The target was a bacterial Sel1 repeat family protein.

Target sequence: MSDIGMDLASGIAAFEAKEFAKALKLLSPLAEQGDPQSQYRMAIMYQNGLGLVKNELLAFKWMRAAADQGLALAQHGLGFMYLNGECAAKDPAQAARWFRLAAQQGLAGSQQTLGMMYEHGLGVGRDEAEARKWYQLARGGN

Starting nanobody, numbered sequentially along the chain: QVQLVESGGGLVQPGRSLRLSCAASGYILRLLSVAWYRQAPGKQRELVASISWEGTTKYADSVKGRFTISRDNGKNTVYLQMNSLKPEDTAVYYCNVPGFDYWGQGTQVTVSS

Co-folded model of the target and the binder:
Amino acid sequence: MSDIGMDLASGIAAFEAKEFAKALKLLSPLAEQGDPQSQYRMAIMYQNGLGLVKNELLAFKWMRAAADQGLALAQHGLGFMYLNGECAAKDPAQAARWFRLAAQQGLAGSQQTLGMMYEHGLGVGRDEAEARKWYQLARGGN
Amino acid sequence: QVQLVESGGGLVQPGRSLRLSCAASGYILRLLSVAWYRQAPGKQRELVASISWEGTTKYADSVKGRFTISRDNGKNTVYLQMNSLKPEDTAVYYCNVPGFDYWGQGTQVTVSS
Repeated sequence: MSDIGMDLASGIAAFEAKEFAKALKLLSPLAEQGDPQSQYRMAIMYQNGLGLVKNELLAFKWMRAAADQGLALAQHGLGFMYLNGECAAKDPAQAARWFRLAAQQGLAGSQQTLGMMYEHGLGVGRDEAEARKWYQLARGGN
Repeated sequence: QVQLVESGGGLVQPGRSLRLSCAASGYILRLLSVAWYRQAPGKQRELVASISWEGTTKYADSVKGRFTISRDNGKNTVYLQMNSLKPEDTAVYYCNVPGFDYWGQGTQVTVSS
């Protein structure tokens, strides 16, 4: 019997080592089976053409699947897709909603980004007190 | 308000190099995705290079192999190393967080013989 945990760990290690052909082989079946860590990395590979042909529709599909499962990194990645209009139509309000979910899980990059969105009134009403709150959390976390 | 400050531009001959710097006070740049854009007179601003907060880099086809974006966490600075400069690289260069519509003054790069 295969060890799904070992295949996931090996696939993540391959991705981290930029061995994207190997990462694809190990992570693609796990993503199809619903593993959110694999789905997130599949999304990054499709978004950037890493080890396969770039495909923005599949990048969004996999990022959304991982984000819907509550993976903070994927919620952040989906937030940036909406903020930039990359792989999704630009929608700052939608971006702020996804960044908030990741920020509430303590992801410092999402907390700082959400703070900047409140400071500039991007996708949310401008609110400097709310911005300051998120900036302080980002400084205290990772 | 957030204002990333660009520096390092100048007048250079074709084939030479420049390094641009993007710095901010009060923010931790390693927690941000940062991109360089450029705008020539009468043209739309275009993406040149980006580095995501987890380290993934992207480049416009026109600069791939010549420009390198990098991050120095110790200096809280993002750099754009521009090698083999061509006259068509002449523009004002800006750094920003992708998706934000607030721009600094930029830094002028002029490549001419």

All structures and outcomes were computed rather than measured, so each statement about binding is a prediction from a modeled interface.

The first variant changed the nanobody's leucine 31 to phenylalanine, serine 33 to asparagine and threonine 56 to lysine, and was predicted to bind far more weakly. In CDR1, Leu31 had rested against the target's Ala108, Gly109 and Gln112, and Ser33 against its Phe80, while Thr56 in CDR2 had met its Asn48. The variant could not be placed reliably on the target, and no single mutation could be blamed.

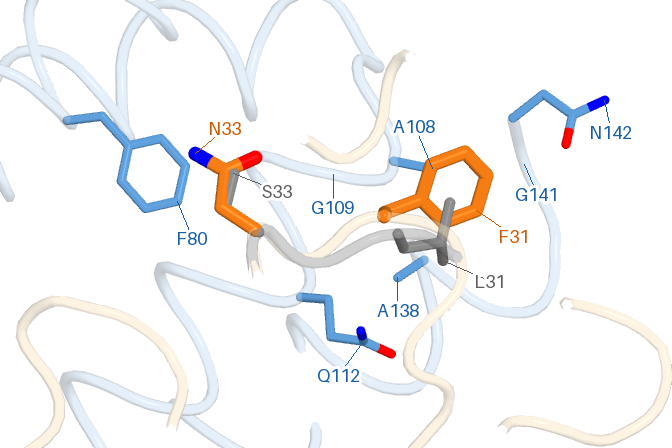
Leucine 31 to phenylalanine and serine 33 to asparagine on the earlier pose near target Phe80, Gly109 and Gln112, with old side chains gray, new ones orange and target residues blue. Throughout, dashed lines are the polar contacts of just the one model drawn; some don't hold up in repeat predictions, and the text doesn't count them.

Changing threonine 56 to phenylalanine, proline 98 to glutamate and tyrosine 102 to asparagine in the starting design gave a predicted gain. Phe56 reached the target's Phe15, Ile44 and Leu50, a hydrophobic patch suited to an aromatic ring. In CDR3, Glu98 lay against target Phe80, which proline had only grazed, and Asn102 added a hydrogen bond to the existing contact with target His120. Any of these could have helped, and all three were carried forward in the current lead.

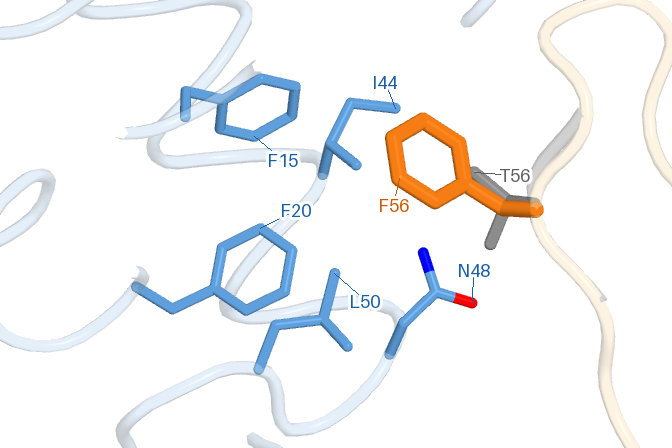
Threonine 56 to phenylalanine, with target Phe15, Ile44, Asn48 and Leu50.

Predicted binding was much weaker with phenylalanine 56 to leucine, glycine 99 to threonine and phenylalanine 100 to tyrosine. The binder's Phe100 had sat among the target's Leu83, Met116, Met117, His120 and Leu122, with its neighbor Gly99 at the edge. A hydroxyl or an added branch may have fitted this largely nonpolar surface poorly, but there was no dependable pose to support that idea.

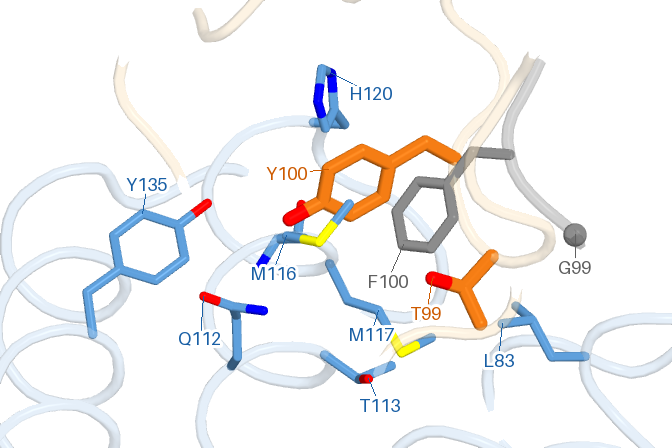
Phenylalanine 100 to tyrosine and glycine 99 to threonine, overlaid on the earlier pose beside target Leu83, Met116, Met117 and His120.

On its own, leucine 31 to serine was predicted to destabilize the complex. Leucine had covered the target's Ala108 and Gly109, whereas serine only brushed its His76, Gly109 and Gln112. The hydrogen bond from binder Asn102 to target His120 also disappeared. A short polar side chain probably could not fill the space over these small target residues.

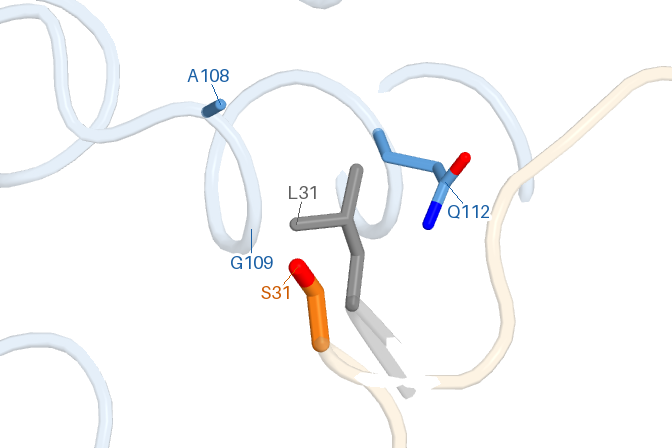
Leucine 31 to serine, with target Ala108, Gly109 and Gln112.

A variant combining isoleucine 28 to valine, serine 33 to glutamate and glutamate 98 to tryptophan produced a large predicted loss. Val28 kept the backbone hydrogen bond to target Gln112, Glu33 brought a negative charge beside target Phe80, and Trp98 met target Asn84 instead of that ring. Binder Leu31 gained a backbone hydrogen bond to target His76, but Asn102 lost its bond to target His120 and Phe56 left target Phe15. The charge at 33 was a plausible cost, though it was not isolated.

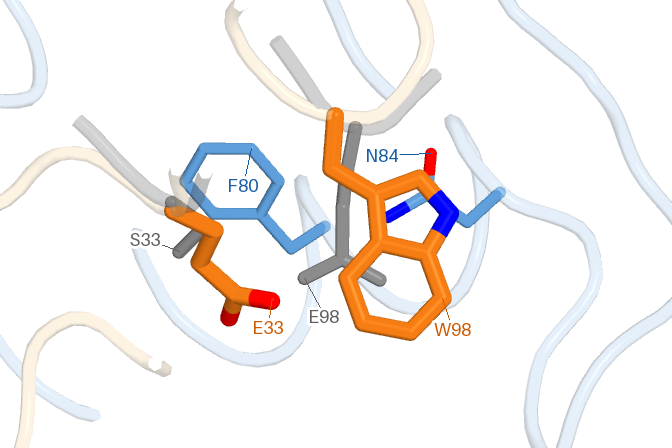
Glutamate 98 to tryptophan and serine 33 to glutamate, with target Phe80 and Asn84.

Mutating asparagine 102 to glutamate left predicted binding essentially unchanged. Both residues touched target His120 and hydrogen-bonded to it, suggesting that either polar group could serve. A new contact between binder Ile28 and target Arg139 brought no evident benefit, and the current lead kept Asn102.

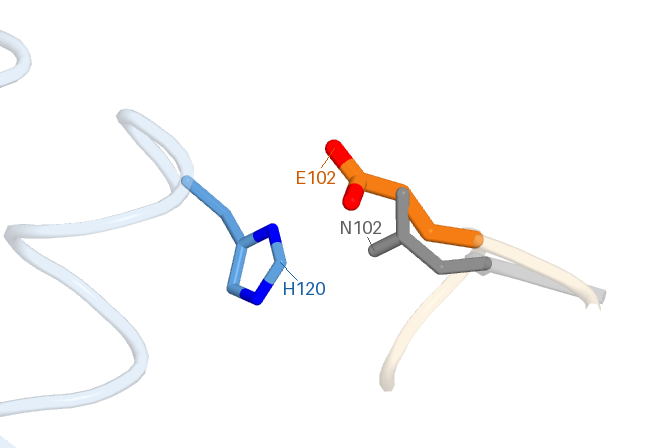
Asparagine 102 to glutamate, beside target His120.

With tyrosine 27 to glycine, the nanobody was predicted to bind more tightly. This CDR1 tyrosine had leaned on target Met116, while glycine made only a glancing contact with target Gln112. However, the binder's framework residue Val2 now settled against both, and its Leu31 gained a backbone hydrogen bond to target His76 while leaving Ala108. Removing the ring may have let the surrounding chain sit closer. Gly27 became part of the current lead.

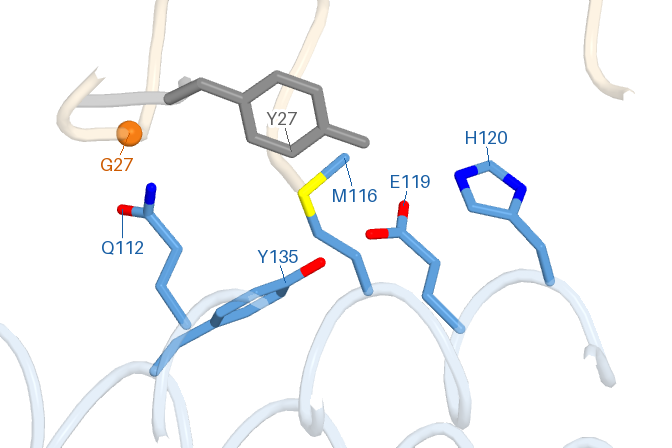
Tyrosine 27 to glycine, with target Gln112, Met116 and Tyr135.

The single mutation of serine 33 to aspartate was predicted to destabilize the complex severely. Serine had lain against target Phe80, and the variant had no well-defined binding position. A carboxylate is costly to strip of water, and a phenyl ring offers little in return, which probably explained the result.

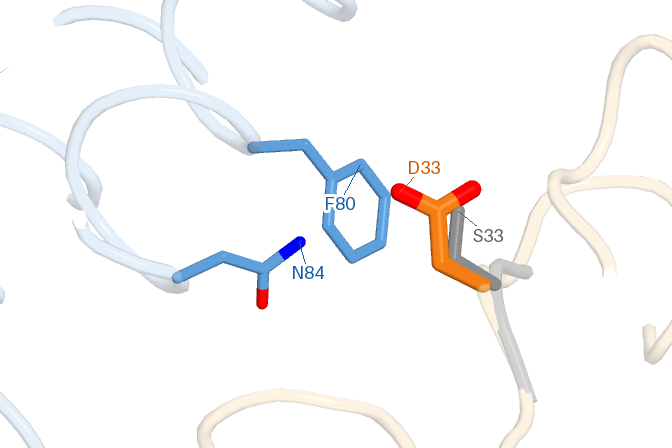
Serine 33 to aspartate, placed on the earlier pose near target Phe80 and Asn84.

Changing lysine 58 to tyrosine made predicted binding far weaker. This CDR2 lysine had formed a salt bridge with target Glu86. The nanobody now adopted a different pose, with Tyr58 against the target's Leu83 and Leu122, where binder Phe100 had been. The charge pair therefore seemed to help set the binder's orientation.

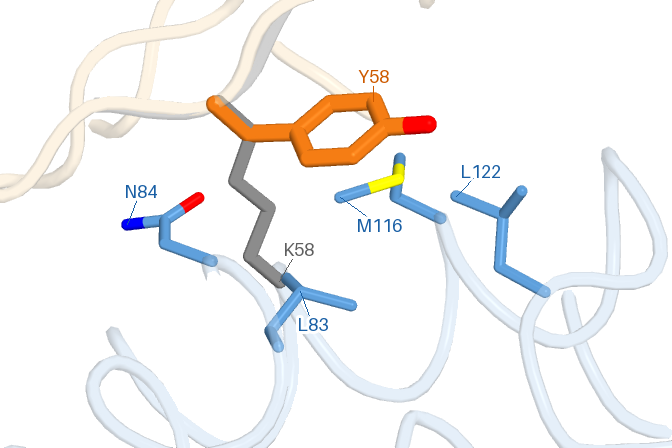
Lysine 58 to tyrosine, with the old binder laid onto the new pose near target Leu83 and Leu122.

Serine 33 to glycine made no appreciable difference to predicted binding. Glycine scarcely reached target Phe80, and nearby contacts shifted: binder Ile28 gained the target's Ala108 and Gln112, for example, while binder Val97 lost Phe80. The serine hydroxyl thus appeared dispensable, implying that aspartate had suffered from what it added. The current lead retained Ser33.

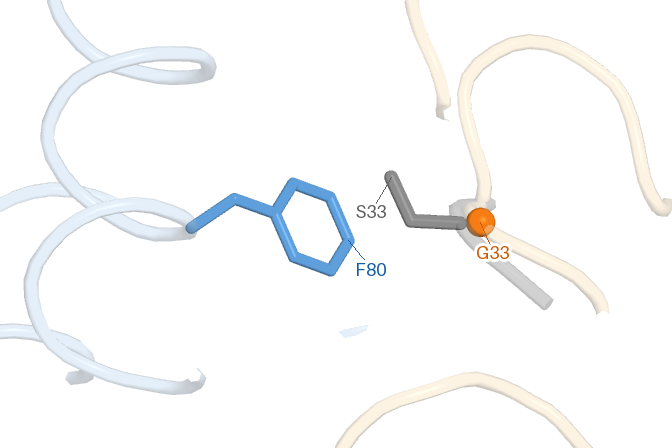
Serine 33 to glycine, beside target Phe80.

Together, glycine 26 to serine, glycine 27 to phenylalanine and tryptophan 53 to serine led to a large predicted loss. Trp53 in CDR2 had spread across the target's Tyr40, Leu73, His76, Gly77 and Phe80, a surface serine could hardly cover. The variant also restored a ring at 27 and altered Gly26, whose backbone had hydrogen-bonded to target Arg139. No trustworthy pose emerged, and the three effects could not be separated.

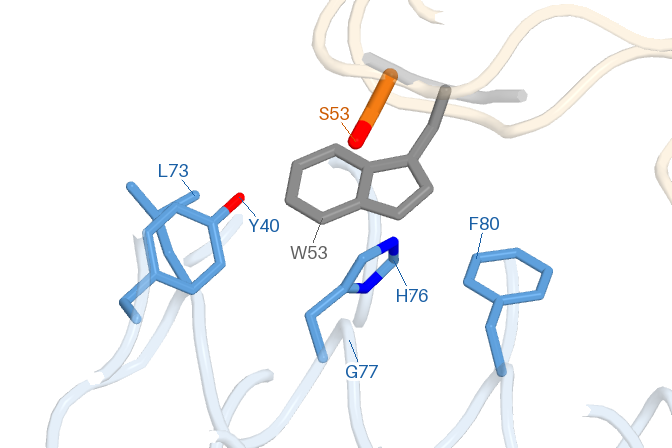
Tryptophan 53 to serine, with target Tyr40, Leu73, His76, Gly77 and Phe80.

The variant carrying only glycine 26 to alanine was predicted to bind more weakly. The backbone hydrogen bond to target Arg139 vanished, binder Val2 left target Tyr135, and binder Ser33 and Val97 came away from target Phe80. Glycine may have allowed a CDR1 backbone conformation that even a methyl group disfavored.

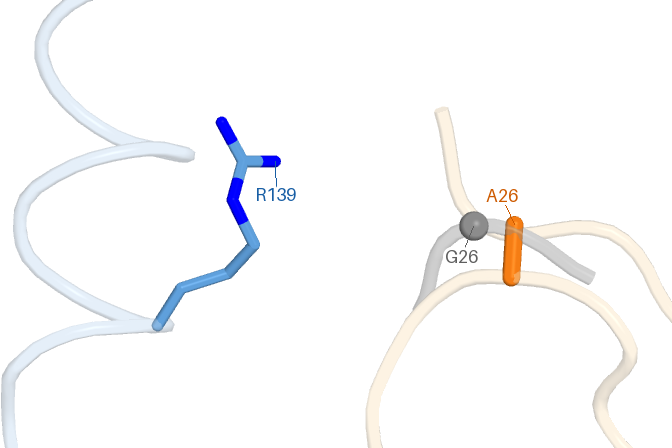
Glycine 26 to alanine, near target Arg139.

Leucine 31 to phenylalanine, valine 34 to isoleucine and phenylalanine 56 to lysine were jointly predicted to destabilize the complex greatly. Leu31 had fitted against the target's Leu107 and Gly109, and Phe56 against its Ile44, Asn48 and Leu50, while Val34 had no persistent target contact. Crowding at 31 or a charge on the hydrophobic patch at 56 could have been responsible, but the variant's placement was too uncertain to tell.

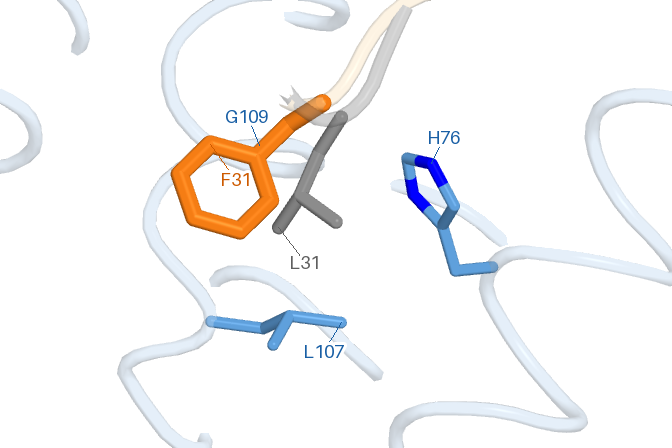
Leucine 31 to phenylalanine, overlaid on the earlier pose with target His76, Leu107 and Gly109.

Mutating glycine 26 to leucine gave a predicted loss. Like alanine, leucine gave up the backbone bond to target Arg139 without finding a lasting contact of its own, and binder Val97 again left target Phe80. A new hydrogen bond from binder Glu54 to target Tyr40 apparently did not compensate. The similar result with two side chains of different size pointed toward a backbone preference for glycine.

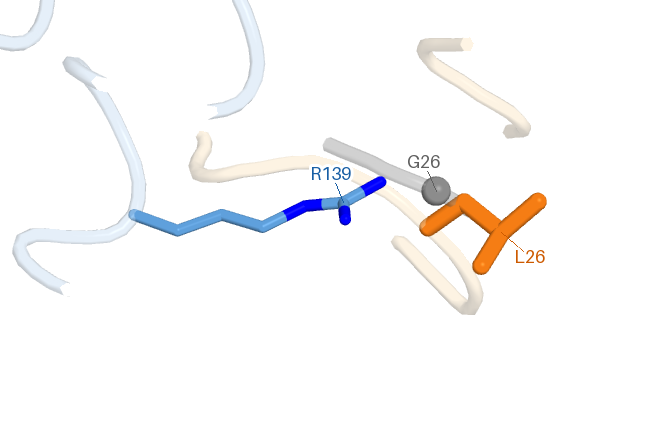
Glycine 26 to leucine, near target Arg139.

With phenylalanine 100 to methionine, predicted binding stayed about the same. Methionine held on to the target's Met116, Met117, His120 and Leu122, although it lost Leu83 and Thr113. A long, flexible hydrophobic side chain thus seemed able to stand in for the ring. Phe100 remained in the current lead.

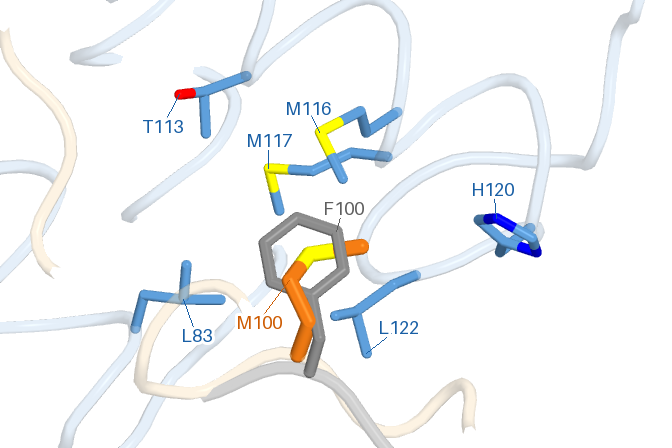
Phenylalanine 100 to methionine, among target Leu83, Met116, Met117, His120 and Leu122.

Isoleucine 28 to threonine was predicted to stabilize the complex. The backbone hydrogen bond to target Gln112 persisted, while further along CDR1, Leu31 gained packing against target His76 and Leu32 against target Met116. Threonine keeps isoleucine's branching in a smaller, more polar form and may have helped the loop settle, although its own contacts did not explain the gain. The current lead took on Thr28.

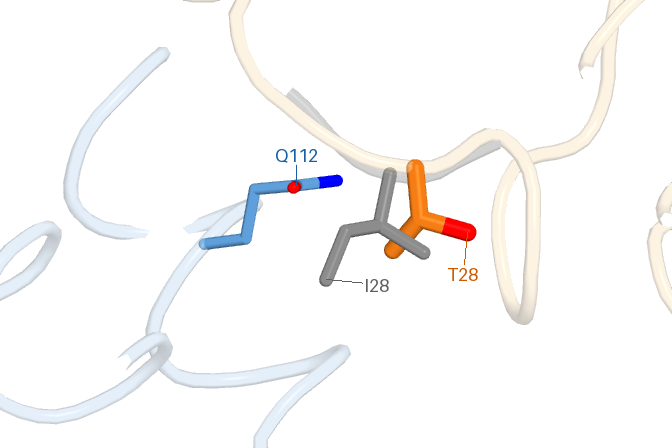
Isoleucine 28 to threonine, beside target Gln112.

After glycine 26 to threonine, glycine 27 to tyrosine and phenylalanine 100 to leucine, the nanobody was predicted to bind much more weakly. Gly26 no longer had a stable target contact in the current lead, and Thr26 only skimmed target Arg139. Tyr27 lay on the target's Gln112 and Met116, and binder Leu32 lost its contact with the latter. Leu100 kept the target's Leu83, Met116 and Leu122 but missed Met117 and His120. Losing either glycine was plausibly costly given the earlier single mutations, so leucine's share remained unknown.

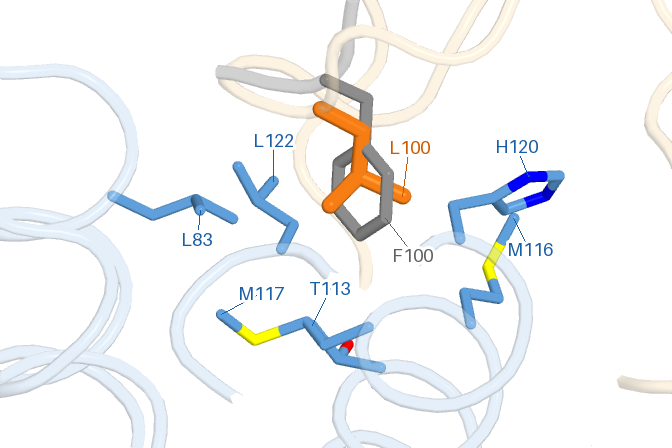
Phenylalanine 100 to leucine, among target Leu83, Met116, Met117, His120 and Leu122.

Changing phenylalanine 100 to glutamine caused a steep predicted loss. The ring had occupied the patch around the target's Leu83, Met116, Met117 and Leu122, and with glutamine no convincing pose was found. Glutamine is close in size to the tolerated methionine, so its polarity was the likely problem.

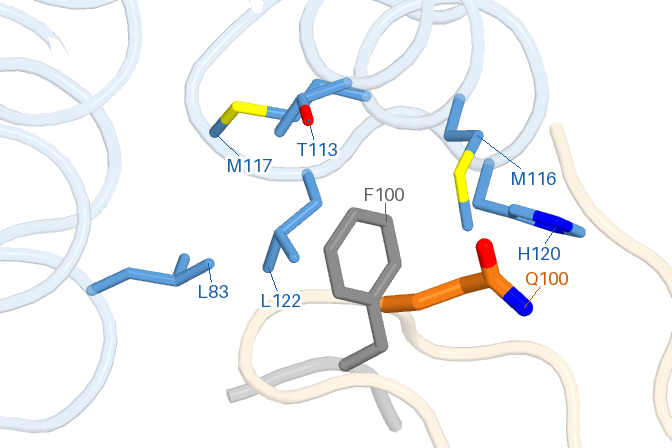
Phenylalanine 100 to glutamine, placed on the earlier pose among target Leu83, Met116, Met117, His120 and Leu122.

The best design overall carried tyrosine 27 to glycine, isoleucine 28 to threonine, threonine 56 to phenylalanine, proline 98 to glutamate and tyrosine 102 to asparagine. It was predicted to bind far more tightly than the starting nanobody, and its interface was modeled with confidence.

Final sequence: QVQLVESGGGLVQPGRSLRLSCAASGGTLRLLSVAWYRQAPGKQRELVASISWEGFTKYADSVKGRFTISRDNGKNTVYLQMNSLKPEDTAVYYCNVEGFDNWGQGTQVTVSS

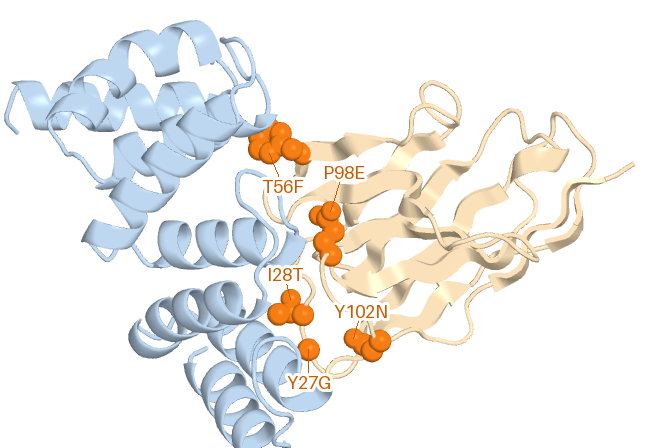
The whole final complex, with the target pale blue, the binder pale orange and side chains that differ from the start as orange spheres.

Against this target, the predictions favored a binder that covered several largely nonpolar patches. The clearest case was binder position 100, where phenylalanine or methionine suited the surface around the target's Met116, Met117 and Leu122. Leucine was preferred to serine at 31, over target Leu107 and Gly109, and lysine to tyrosine at 58, opposite target Glu86. The binder's Trp53 covered the target's Tyr40, Leu73, His76 and Phe80, and its Phe56 covered target Ile44, Asn48 and Leu50. Both aromatic residues looked worth keeping, although neither was varied alone.

Around these anchors, the predictions favored glycines at binder positions 26 and 27, threonine at 28 with its backbone bonded to target Gln112, and a small neutral residue at 33 beside target Phe80. Asparagine and glutamate served about equally at 102, next to target His120. The changes to avoid, on the same predictions, were a side chain at 26, a bulky ring at 27, a short polar residue at 31, a negative charge at 33, loss of the salt bridge at 58 and a polar amide at 100.